# Side-chain replacements in a minibinder against a clostridial FCP1 homology domain

The starting design was a 79-residue minibinder that set three strands, a loop and its second helix against an FCP1 homology domain-containing protein from Clostridia. All structures and binding outcomes described here were predicted by computation, and none was measured in a laboratory.

Target sequence, possibly one domain of the protein: MKALFLDIDGVVCLHNEATGLNWGKGNDDFFDADCCRRLKEIIDITGCKIVLSSSWRLFPESIRLMFKQFKPYGITREDFLGKTPSLQDRGDEILAYIKKHPQIEKFVALDDEEYNSYAFPYGRLLLTKEESGITEMIKNKCIQMLI

Starting binder: MKTLEELEEELREMFKNGDKDEEKIVSIMEKIAKLLGYKDINKDFVRLFETKEGDKTYYVLQLKDSKKELIYSIELYDN

Predicted complex (target, then binder):
Amino acid sequence: MKALFLDIDGVVCLHNEATGLNWGKGNDDFFDADCCRRLKEIIDITGCKIVLSSSWRLFPESIRLMFKQFKPYGITREDFLGKTPSLQDRGDEILAYIKKHPQIEKFVALDDEEYNSYAFPYGRLLLTKEESGITEMIKNKCIQMLI
Amino acid sequence: MKTLEELEEELREMFKNGDKDEEKIVSIMEKIAKLLGYKDINKDFVRLFETKEGDKTYYVLQLKDSKKELIYSIELYDN
Repeated sequence: MKALFLDIDGVVCLHNEATGLNWGKGNDDFFDADCCRRLKEIIDITGCKIVLSSSWRLFPESIRLMFKQFKPYGITREDFLGKTPSLQDRGDEILAYIKKHPQIEKFVALDDEEYNSYAFPYGRLLLTKEESGITEMIKNKCIQMLI
Repeated sequence: MKTLEELEEELREMFKNGDKDEEKIVSIMEKIAKLLGYKDINKDFVRLFETKEGDKTYYVLQLKDSKKELIYSIELYDN
């Protein structure tokens, strides 16, 4: 099985003025459309399952919000395998998930920040920039690493 | 001072009454952040998302830390 460990902030929910400042307005499309389309392409091409590694995983209402944002792109709960446990470092949280799920034979982590885990295989971490998230270049690299 | 439950109730009462004043929301979120042990927040780290479930509108109010990681989230309603 192929797994994609997915962060939200800086990956699909970008930090620019257009996403977080719609006070009192309808704001149903605040994830970046291109990032979400590219994430769908990664899923369709590789057959990967998503594991939520984001702090969003800690808040049920934010998880529901995430799935509402993904819905127009055909990304659903069926594309998700689970969410990482809570430890001190995200790299160690990801490794702990992999240890409990030996059917995972390949993985990539998408994140805008490096981890502090000494054990994490950093060649499997694909770093985004928080302003741009999943670019075409990041998408293509992610696909290459999961195929 | 106020507890987390009291601050959350203030947010719920505001939204119930249609009061979504940014300065008031940010002020309450600053107090929540302090209770959670975070000291350096600003309004750019407070995000309000409006969404719909059928005919009902609801809100998710998020607080992010200085590294823009989500540290607090609450669901709110305007009845």

The binder's second helix rested on target Trp23. Its strands covered target Phe30, Trp56, Phe59 and Leu65, while the loop carrying binder Lys68, Glu69 and Leu70 approached a largely acidic region.

Each variant was built on the baseline, the best design up to that point, which stayed in place except where noted. Residues belong to the binder unless assigned to the target.

## Leu48 to Phe, Glu50 to Asp, Glu53 to Gln, Leu70 to Val

Leu48 lay against target Trp23, Glu50 hydrogen-bonded to the backbone of target Gly26, Glu53 grazed target Lys68, and Leu70 covered target Trp56 and Phe59. The variant came out far behind in the prediction. It had no reliable pose, so its contacts offered no explanation.

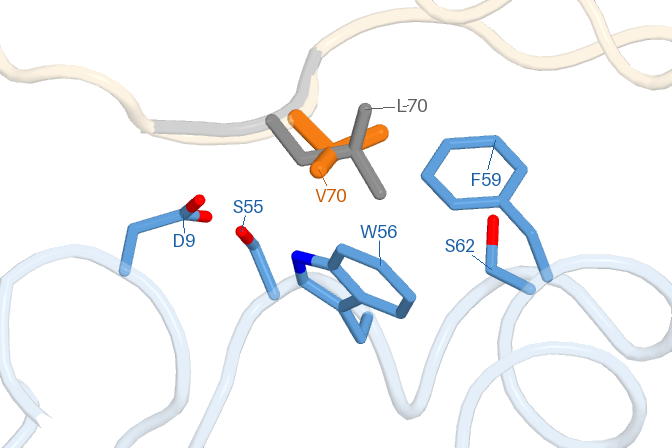
Leu70 to Val near target Trp56 and Phe59, with the old side chain gray, the new one orange and target residues blue. Only one of the repeated predictions is pictured each time, with dashes for its possible hydrogen bonds; the text counts only contacts that most of the models share.

## Ile25 to Met, Glu53 to Trp, Gln62 to Trp

Ile25 touched target Trp23, and Glu53 was peripheral. Gln62 met target Trp56 and hydrogen-bonded to target Ser62. Predicted affinity decreased sharply, and the binder's placement became uncertain. Tryptophan may have been a poor fit for the glutamine's partly polar site.

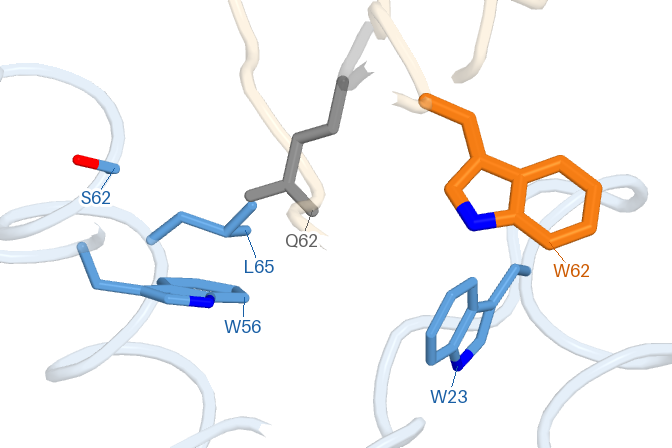
Gln62 to Trp near target Trp56, Ser62 and Leu65.

## Glu22 to Lys, Arg47 to Tyr, Lys64 to Tyr

Glu22 leaned on target Trp23, Arg47 hydrogen-bonded to target Thr19, and Lys64 formed a salt bridge with target Asp9. The variant came out about level in the prediction and was not retained. Tyr47 hydrogen-bonded to target His15, and Tyr64 to target Asp9 and Trp56, perhaps exchanging polar contacts for others of similar worth.

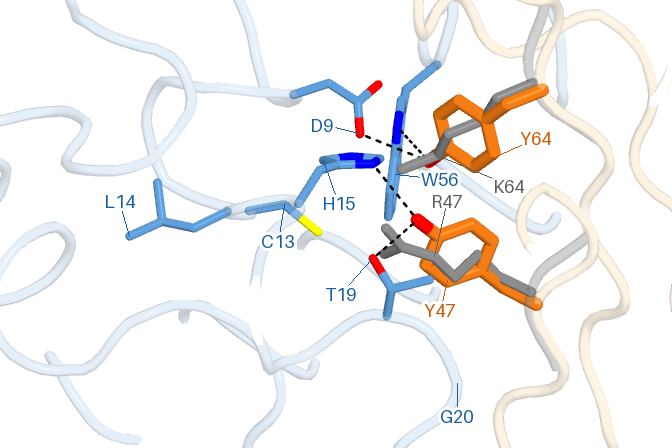
Arg47 to Tyr and Lys64 to Tyr near target Asp9, His15 and Trp56.

## Ile25 to Glu, Arg47 to Asn, Glu50 to Lys, Glu69 to Ser

The first three residues contacted target Trp23, Thr19 and Gly26, respectively. Glu69 paired with target Arg90 but sat close to target Asp7, Asp112 and Glu113. By the model, the variant was much less likely to bind and had no dependable pose. Any relief of repulsion at position 69 was apparently outweighed.

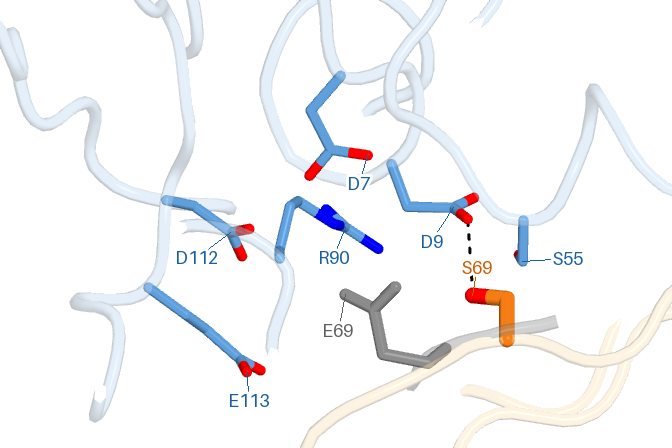
Glu69 to Ser near target Arg90, Asp112 and Glu113.

## Arg47 to Met, Leu48 to Ala, Glu50 to Gln, Lys68 to Glu

The three strand residues contacted the target between Thr19 and Gly26, while binder Lys68 paired with target Glu130. Their replacement was predicted to diminish binding greatly. No trustworthy pose emerged, although glutamate at position 68 could have repelled the lysine's former partner.

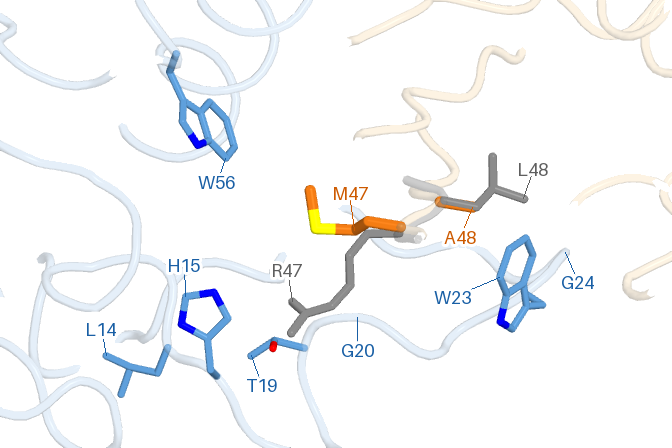
Arg47 to Met and Leu48 to Ala, superimposed on the baseline pose near target Thr19 and Trp23.

## Glu22 to Lys, Glu50 to Asp, Leu70 to Arg

Glu22 touched target Trp23, Glu50 met target Gly26, and Leu70 lay on target Trp56 and Phe59. Predicted affinity decreased. Those contacts survived and Arg70 added a salt bridge to target Asp9, but Gln62 parted from target Trp56. A long, charged side chain probably suited this aromatic patch less well than leucine.

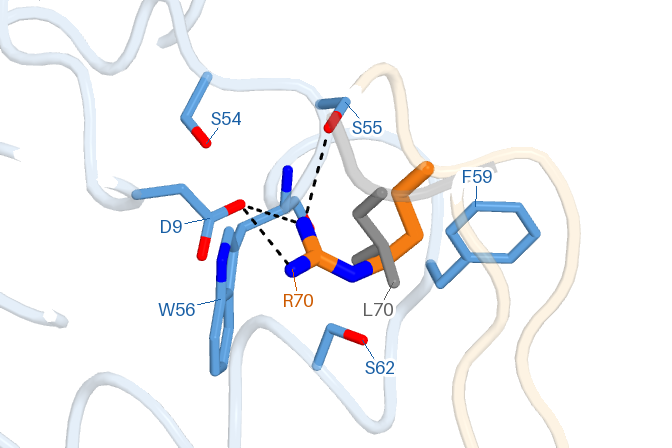
Leu70 to Arg near target Asp9, Ser55, Trp56 and Phe59.

## Arg47 to Lys, Glu50 to Arg, Asp65 to Lys

Arg47 and Glu50 hydrogen-bonded to target Thr19 and Gly26, respectively, and Asp65 had no regular partner. The variant came out behind in the prediction. Arg50 paired with target Asp28, but Lys47 only brushed the target and Glu69 lost its bridge to target Arg90. The new charge pairs seemingly did not repay the losses.

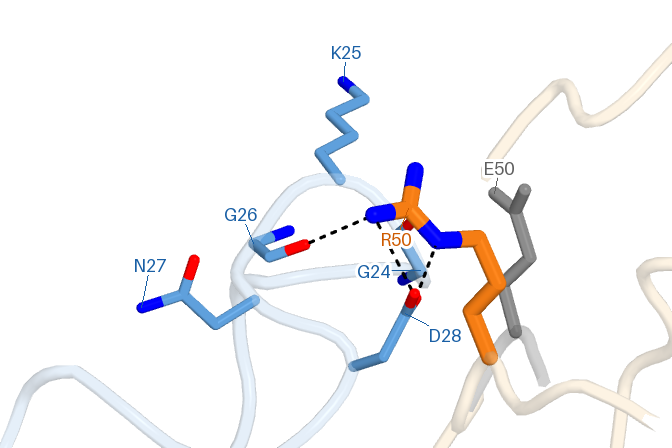
Glu50 to Arg near target Gly24, Gly26 and Asp28.

## Glu22 to Lys, Gln62 to Val, Glu69 to Met

Glu22 adjoined target Trp23, Gln62 spanned target Trp56 and Ser62, and Glu69 paired with target Arg90. Predicted affinity decreased steeply, leaving the pose unresolved. Neither valine nor methionine could reproduce the original polar interactions, a plausible but untested cause.

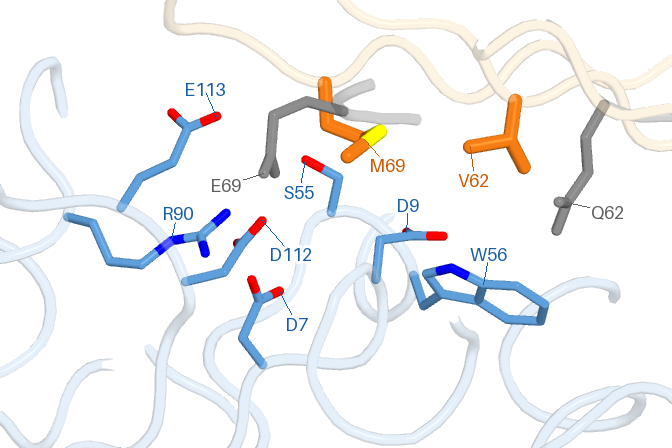
Glu69 to Met and Gln62 to Val near target Trp56 and Arg90.

## Ile25 to Leu, Phe49 to Tyr, Val60 to Ala

Ile25 met target Trp23, Phe49 covered target Phe30 and Leu65, and Val60 touched target Glu61 and Leu65. The variant was less likely to bind, by the model. Leu25 and Tyr49 kept their partners, but Ala60 no longer reached target Leu65, suggesting a cost in hydrophobic packing.

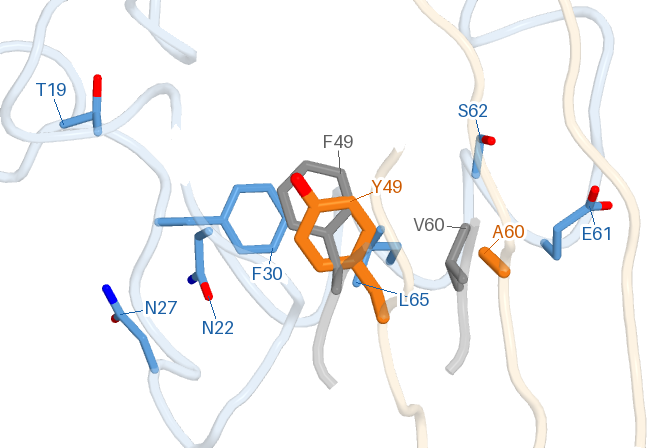
Phe49 to Tyr and Val60 to Ala near target Phe30, Glu61 and Leu65.

## Val60 to His, Lys68 to Arg, Ile74 to Tyr

Val60 sat against target Glu61 and Leu65, Lys68 paired with target Glu130, and the Ile74 backbone hydrogen-bonded to target Glu61. These replacements were predicted to diminish binding. His60 kept only target Leu65, Arg68 lacked the salt bridge, and Tyr74 made no lasting contact. Gln62 also lost its bond to target Ser62, so several losses may have added up.

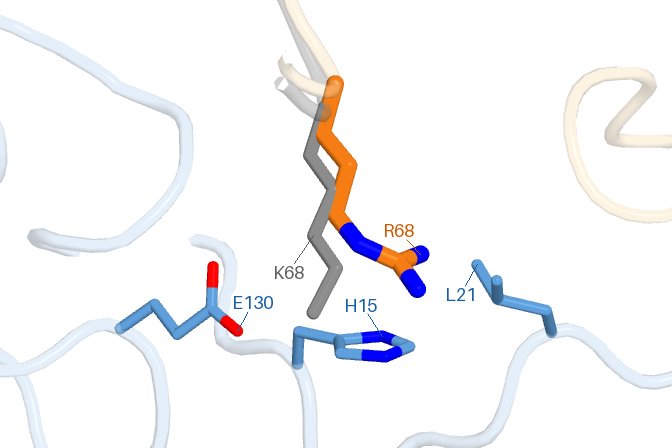
Lys68 to Arg near target His15 and Glu130.

## Glu22 to Gln, Leu48 to Asp, Glu69 to Arg, Leu70 to Ile

Glu22 and Leu48 shared target Trp23, Glu69 paired with target Arg90, and Leu70 occupied the aromatic patch. Predicted affinity was essentially unchanged, and the baseline stood. Arg69 bridged to target Glu113 but lay near target Arg90, possibly balancing attraction with repulsion. Ile70 kept leucine's contacts and added packing against target Ser55.

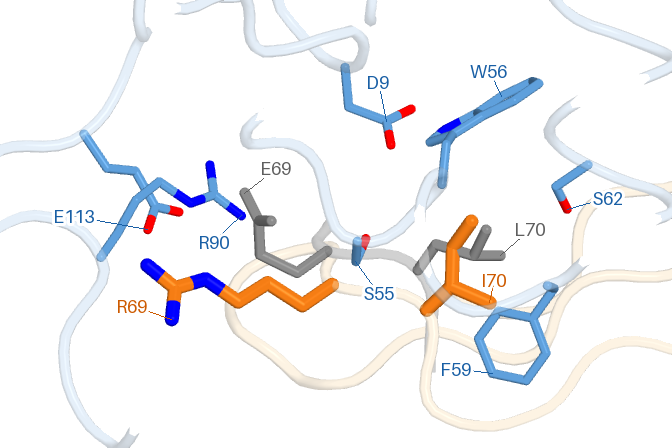
Leu70 to Ile and Glu69 to Arg near target Ser55, Arg90 and Glu113.

## Arg47 to Met, Lys52 to Ser, Ser73 to Thr

All three residues made hydrogen bonds: Arg47 to target Thr19, the Lys52 backbone to target Lys68, and Ser73 to target Glu61 and Ser62. The variant fell behind in the prediction. Of these bonds, only the one at position 52 remained, and Gln62 and Ile74 lost theirs too. Threonine's extra methyl group may have disturbed its neighbours.

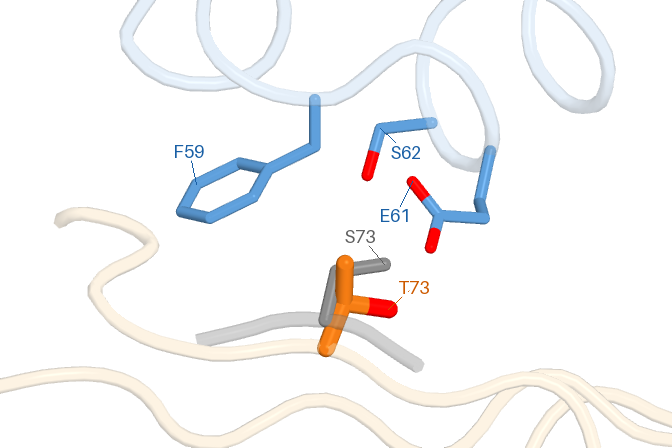
Ser73 to Thr near target Phe59, Glu61 and Ser62.

## Glu22 to Pro, Lys67 to Arg, Leu70 to Ile

Glu22 touched target Trp23, Lys67 scarcely reached target Glu113, and Leu70 covered target Trp56 and Phe59. The combination was predicted to boost binding and became the baseline.

Pro22 stayed on target Trp23, Arg67 formed a salt bridge with target Glu113, and Ile70 again nestled against target Ser55. Glu69 escaped two acidic neighbours, and Phe49 gained target Cys13 and Trp56. Better charge matching and closer packing probably both helped, although no replacement was tested alone.

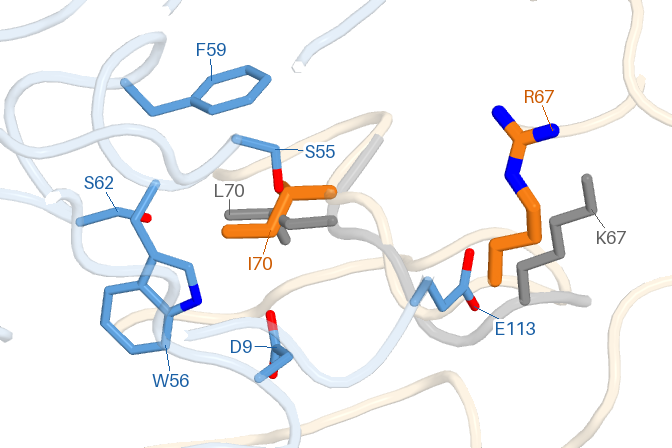
Leu70 to Ile and Lys67 to Arg near target Ser55, Trp56 and Glu113.

## Pro22 to Tyr, Ile25 to Ala, Leu48 to Lys

All three residues rested on target Trp23. Predicted affinity increased, and the replacements were carried forward.

Each new residue kept that contact, and Tyr22 also reached target Gly24. Lys48 added a salt bridge to target Asp28 and a main-chain hydrogen bond with target Asp29. Lysine plausibly suited the site because its hydrocarbon stem could lie on the ring while its charged tip met the acid.

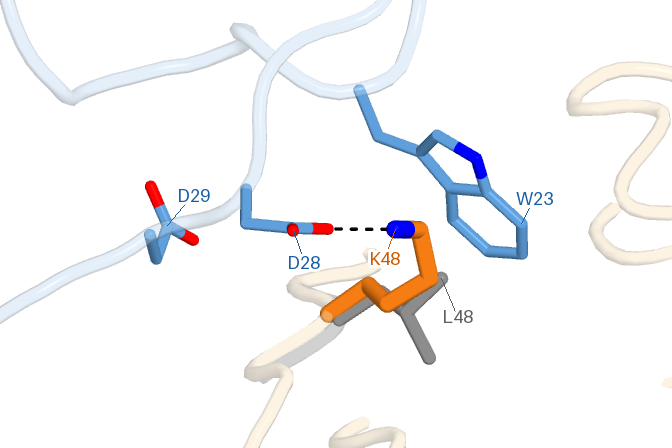
Leu48 to Lys near target Trp23, Asp28 and Asp29.

## Asp21 to Pro, Phe49 to Leu, Glu50 to Asp

Asp21 skimmed target Trp23, and Glu50 adjoined target Asp28. Phe49 by now lay among target Cys13, Asp29, Phe30, Phe31, Trp56 and Leu65. The variant was far less likely to bind, by the model. Leu49 retained only target Leu65, Asp50 hardly reached the target, and Lys48 lost its salt bridge. Leucine was probably unable to fill the space the ring had occupied.

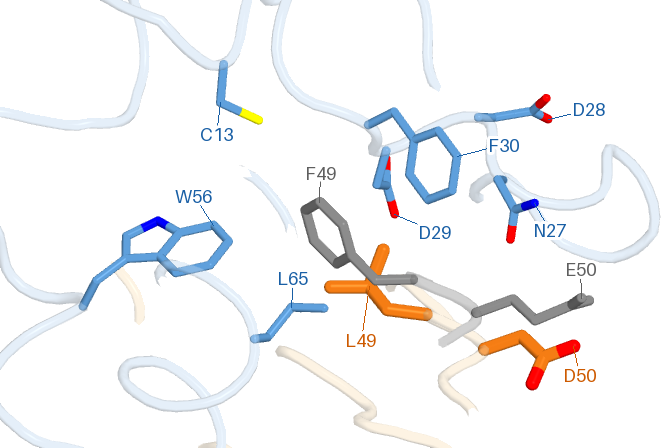
Phe49 to Leu and Glu50 to Asp near target Asp28, Phe30, Trp56 and Leu65.

## Glu53 to Gln, Gln62 to Ile, Ser73 to Arg

In this baseline Glu53 paired with target Lys68, while Gln62 and Ser73 both hydrogen-bonded to target Ser62. The variant finished far behind in the prediction, without a credible pose. Loss of the glutamine amide and crowding by arginine were both possible causes.

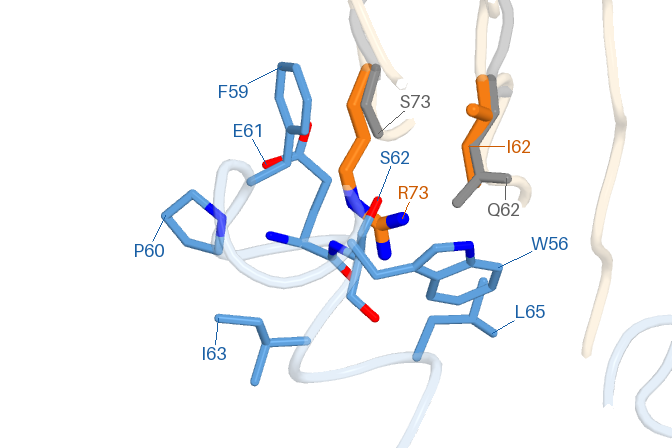
Ser73 to Arg and Gln62 to Ile, superimposed on the baseline pose near target Trp56, Phe59 and Ser62.

## Asp44 to Glu, Val60 to Met, Gln62 to Asp, Ser73 to Met

Asp44 grazed target Leu21, Val60 touched target Leu65, and Gln62 and Ser73 shared target Ser62. Predicted affinity decreased greatly. Both methionines lay against the target, but Asp62 had no stable partner, and Val46 and Arg47 lost contacts. Aspartate was perhaps too short, and the added bulk may have unsettled the strands.

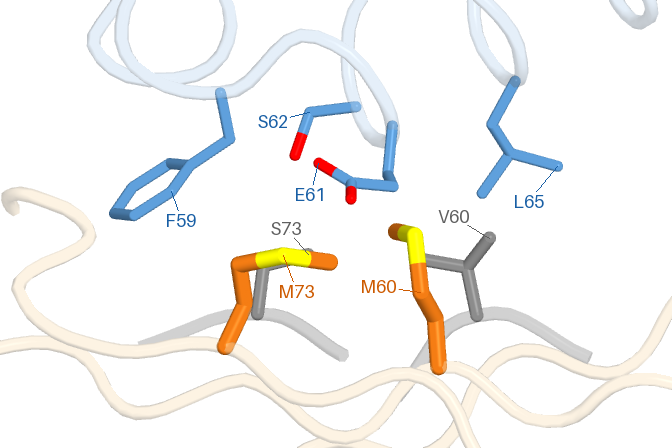
Ser73 to Met and Val60 to Met near target Phe59, Glu61 and Leu65.

## Arg12 to His, Tyr58 to Glu, Lys64 to Tyr, Ser73 to Ala

Arg12 had no regular target contact, Tyr58 brushed target Lys68, Lys64 paired with target Asp9, and Ser73 hydrogen-bonded to target Glu61 and Ser62. The variant came out ahead in the prediction and became the baseline.

Glu58 formed a salt bridge with target Lys68, Tyr64 hydrogen-bonded to target Asp9 and Trp56, and Arg47 gained target Asp9 and Cys13. These additions may have shared the credit. Ala73 touched only target Phe59, suggesting that small size mattered more there than hydrogen bonding.

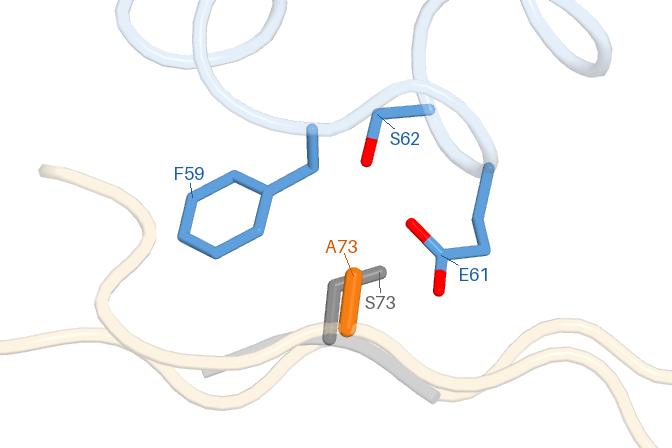
Ser73 to Ala near target Phe59, Glu61 and Ser62.

## Phe15 to Leu, Tyr22 to Leu, Arg47 to Tyr, Glu69 to Tyr

Phe15 and Tyr22 lay on target Trp23, and Glu69 paired with target Arg90. Arg47 bridged target Asp9 and Asp29 and hydrogen-bonded to the target backbone at Cys13 and Leu14. The replacements were predicted to diminish binding severely.

The binder shifted, Leu22 left the interface, Tyr47 made only glancing contacts, and Tyr69 lacked the salt bridge. Tyrosine had been tolerated at position 47 earlier, but arginine's enlarged network had probably made it harder to replace.

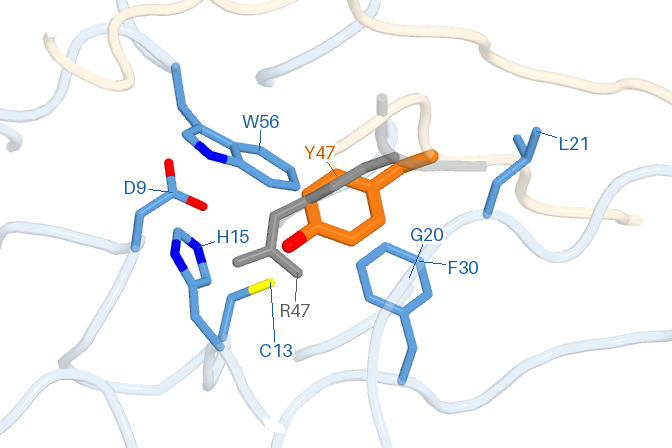
Arg47 to Tyr near target Asp9, Cys13 and Leu21.

## The final design

The best design came out far ahead of the start in the prediction. It carried Arg12 to His, Glu22 to Tyr, Ile25 to Ala, Leu48 to Lys, Tyr58 to Glu, Lys64 to Tyr, Lys67 to Arg, Leu70 to Ile and Ser73 to Ala.

Final binder: MKTLEELEEELHEMFKNGDKDYEKAVSIMEKIAKLLGYKDINKDFVRKFETKEGDKTEYVLQLYDSRKEIIYAIELYDN

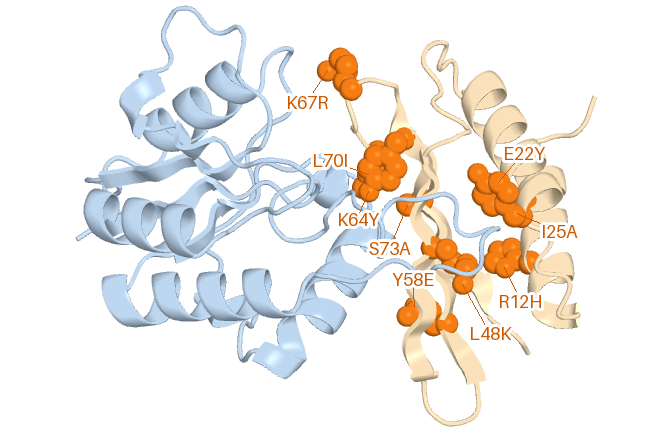
The final complex, with the target pale blue, the binder pale orange and side chains that differ from the start as orange spheres.

## What this target wants from a binder

Because replacements came in groups, preferences at single positions remained inferences. The predictions favored a hydrophobic centre, with Phe49 among the target's aromatic residues, Val60 on target Leu65, and isoleucine or leucine at position 70 over target Trp56 and Phe59. Target Trp23 accepted varied neighbours, with Phe15, Tyr22, Ala25, Val46 and Lys48 around it in the best design.

Around that centre, the predictions favored complementary polar groups: Arg47 and Lys48 toward target Asp9, Asp28 and Asp29, Tyr64 toward target Asp9, binder Lys68 toward target Asp112 and Glu130, and glutamates toward target Arg64, Lys68 and Arg90. They also favored keeping Gln62, since every variant that replaced it came out far behind.

The changes to avoid, by the model, were anything larger than serine at position 73, a charge at position 70, and replacement of Phe49 or Val60. Every variant lacking Glu50 also fell behind, although its contacts did not explain why. An added salt bridge was no assurance of higher predicted affinity when established contacts were lost along with it.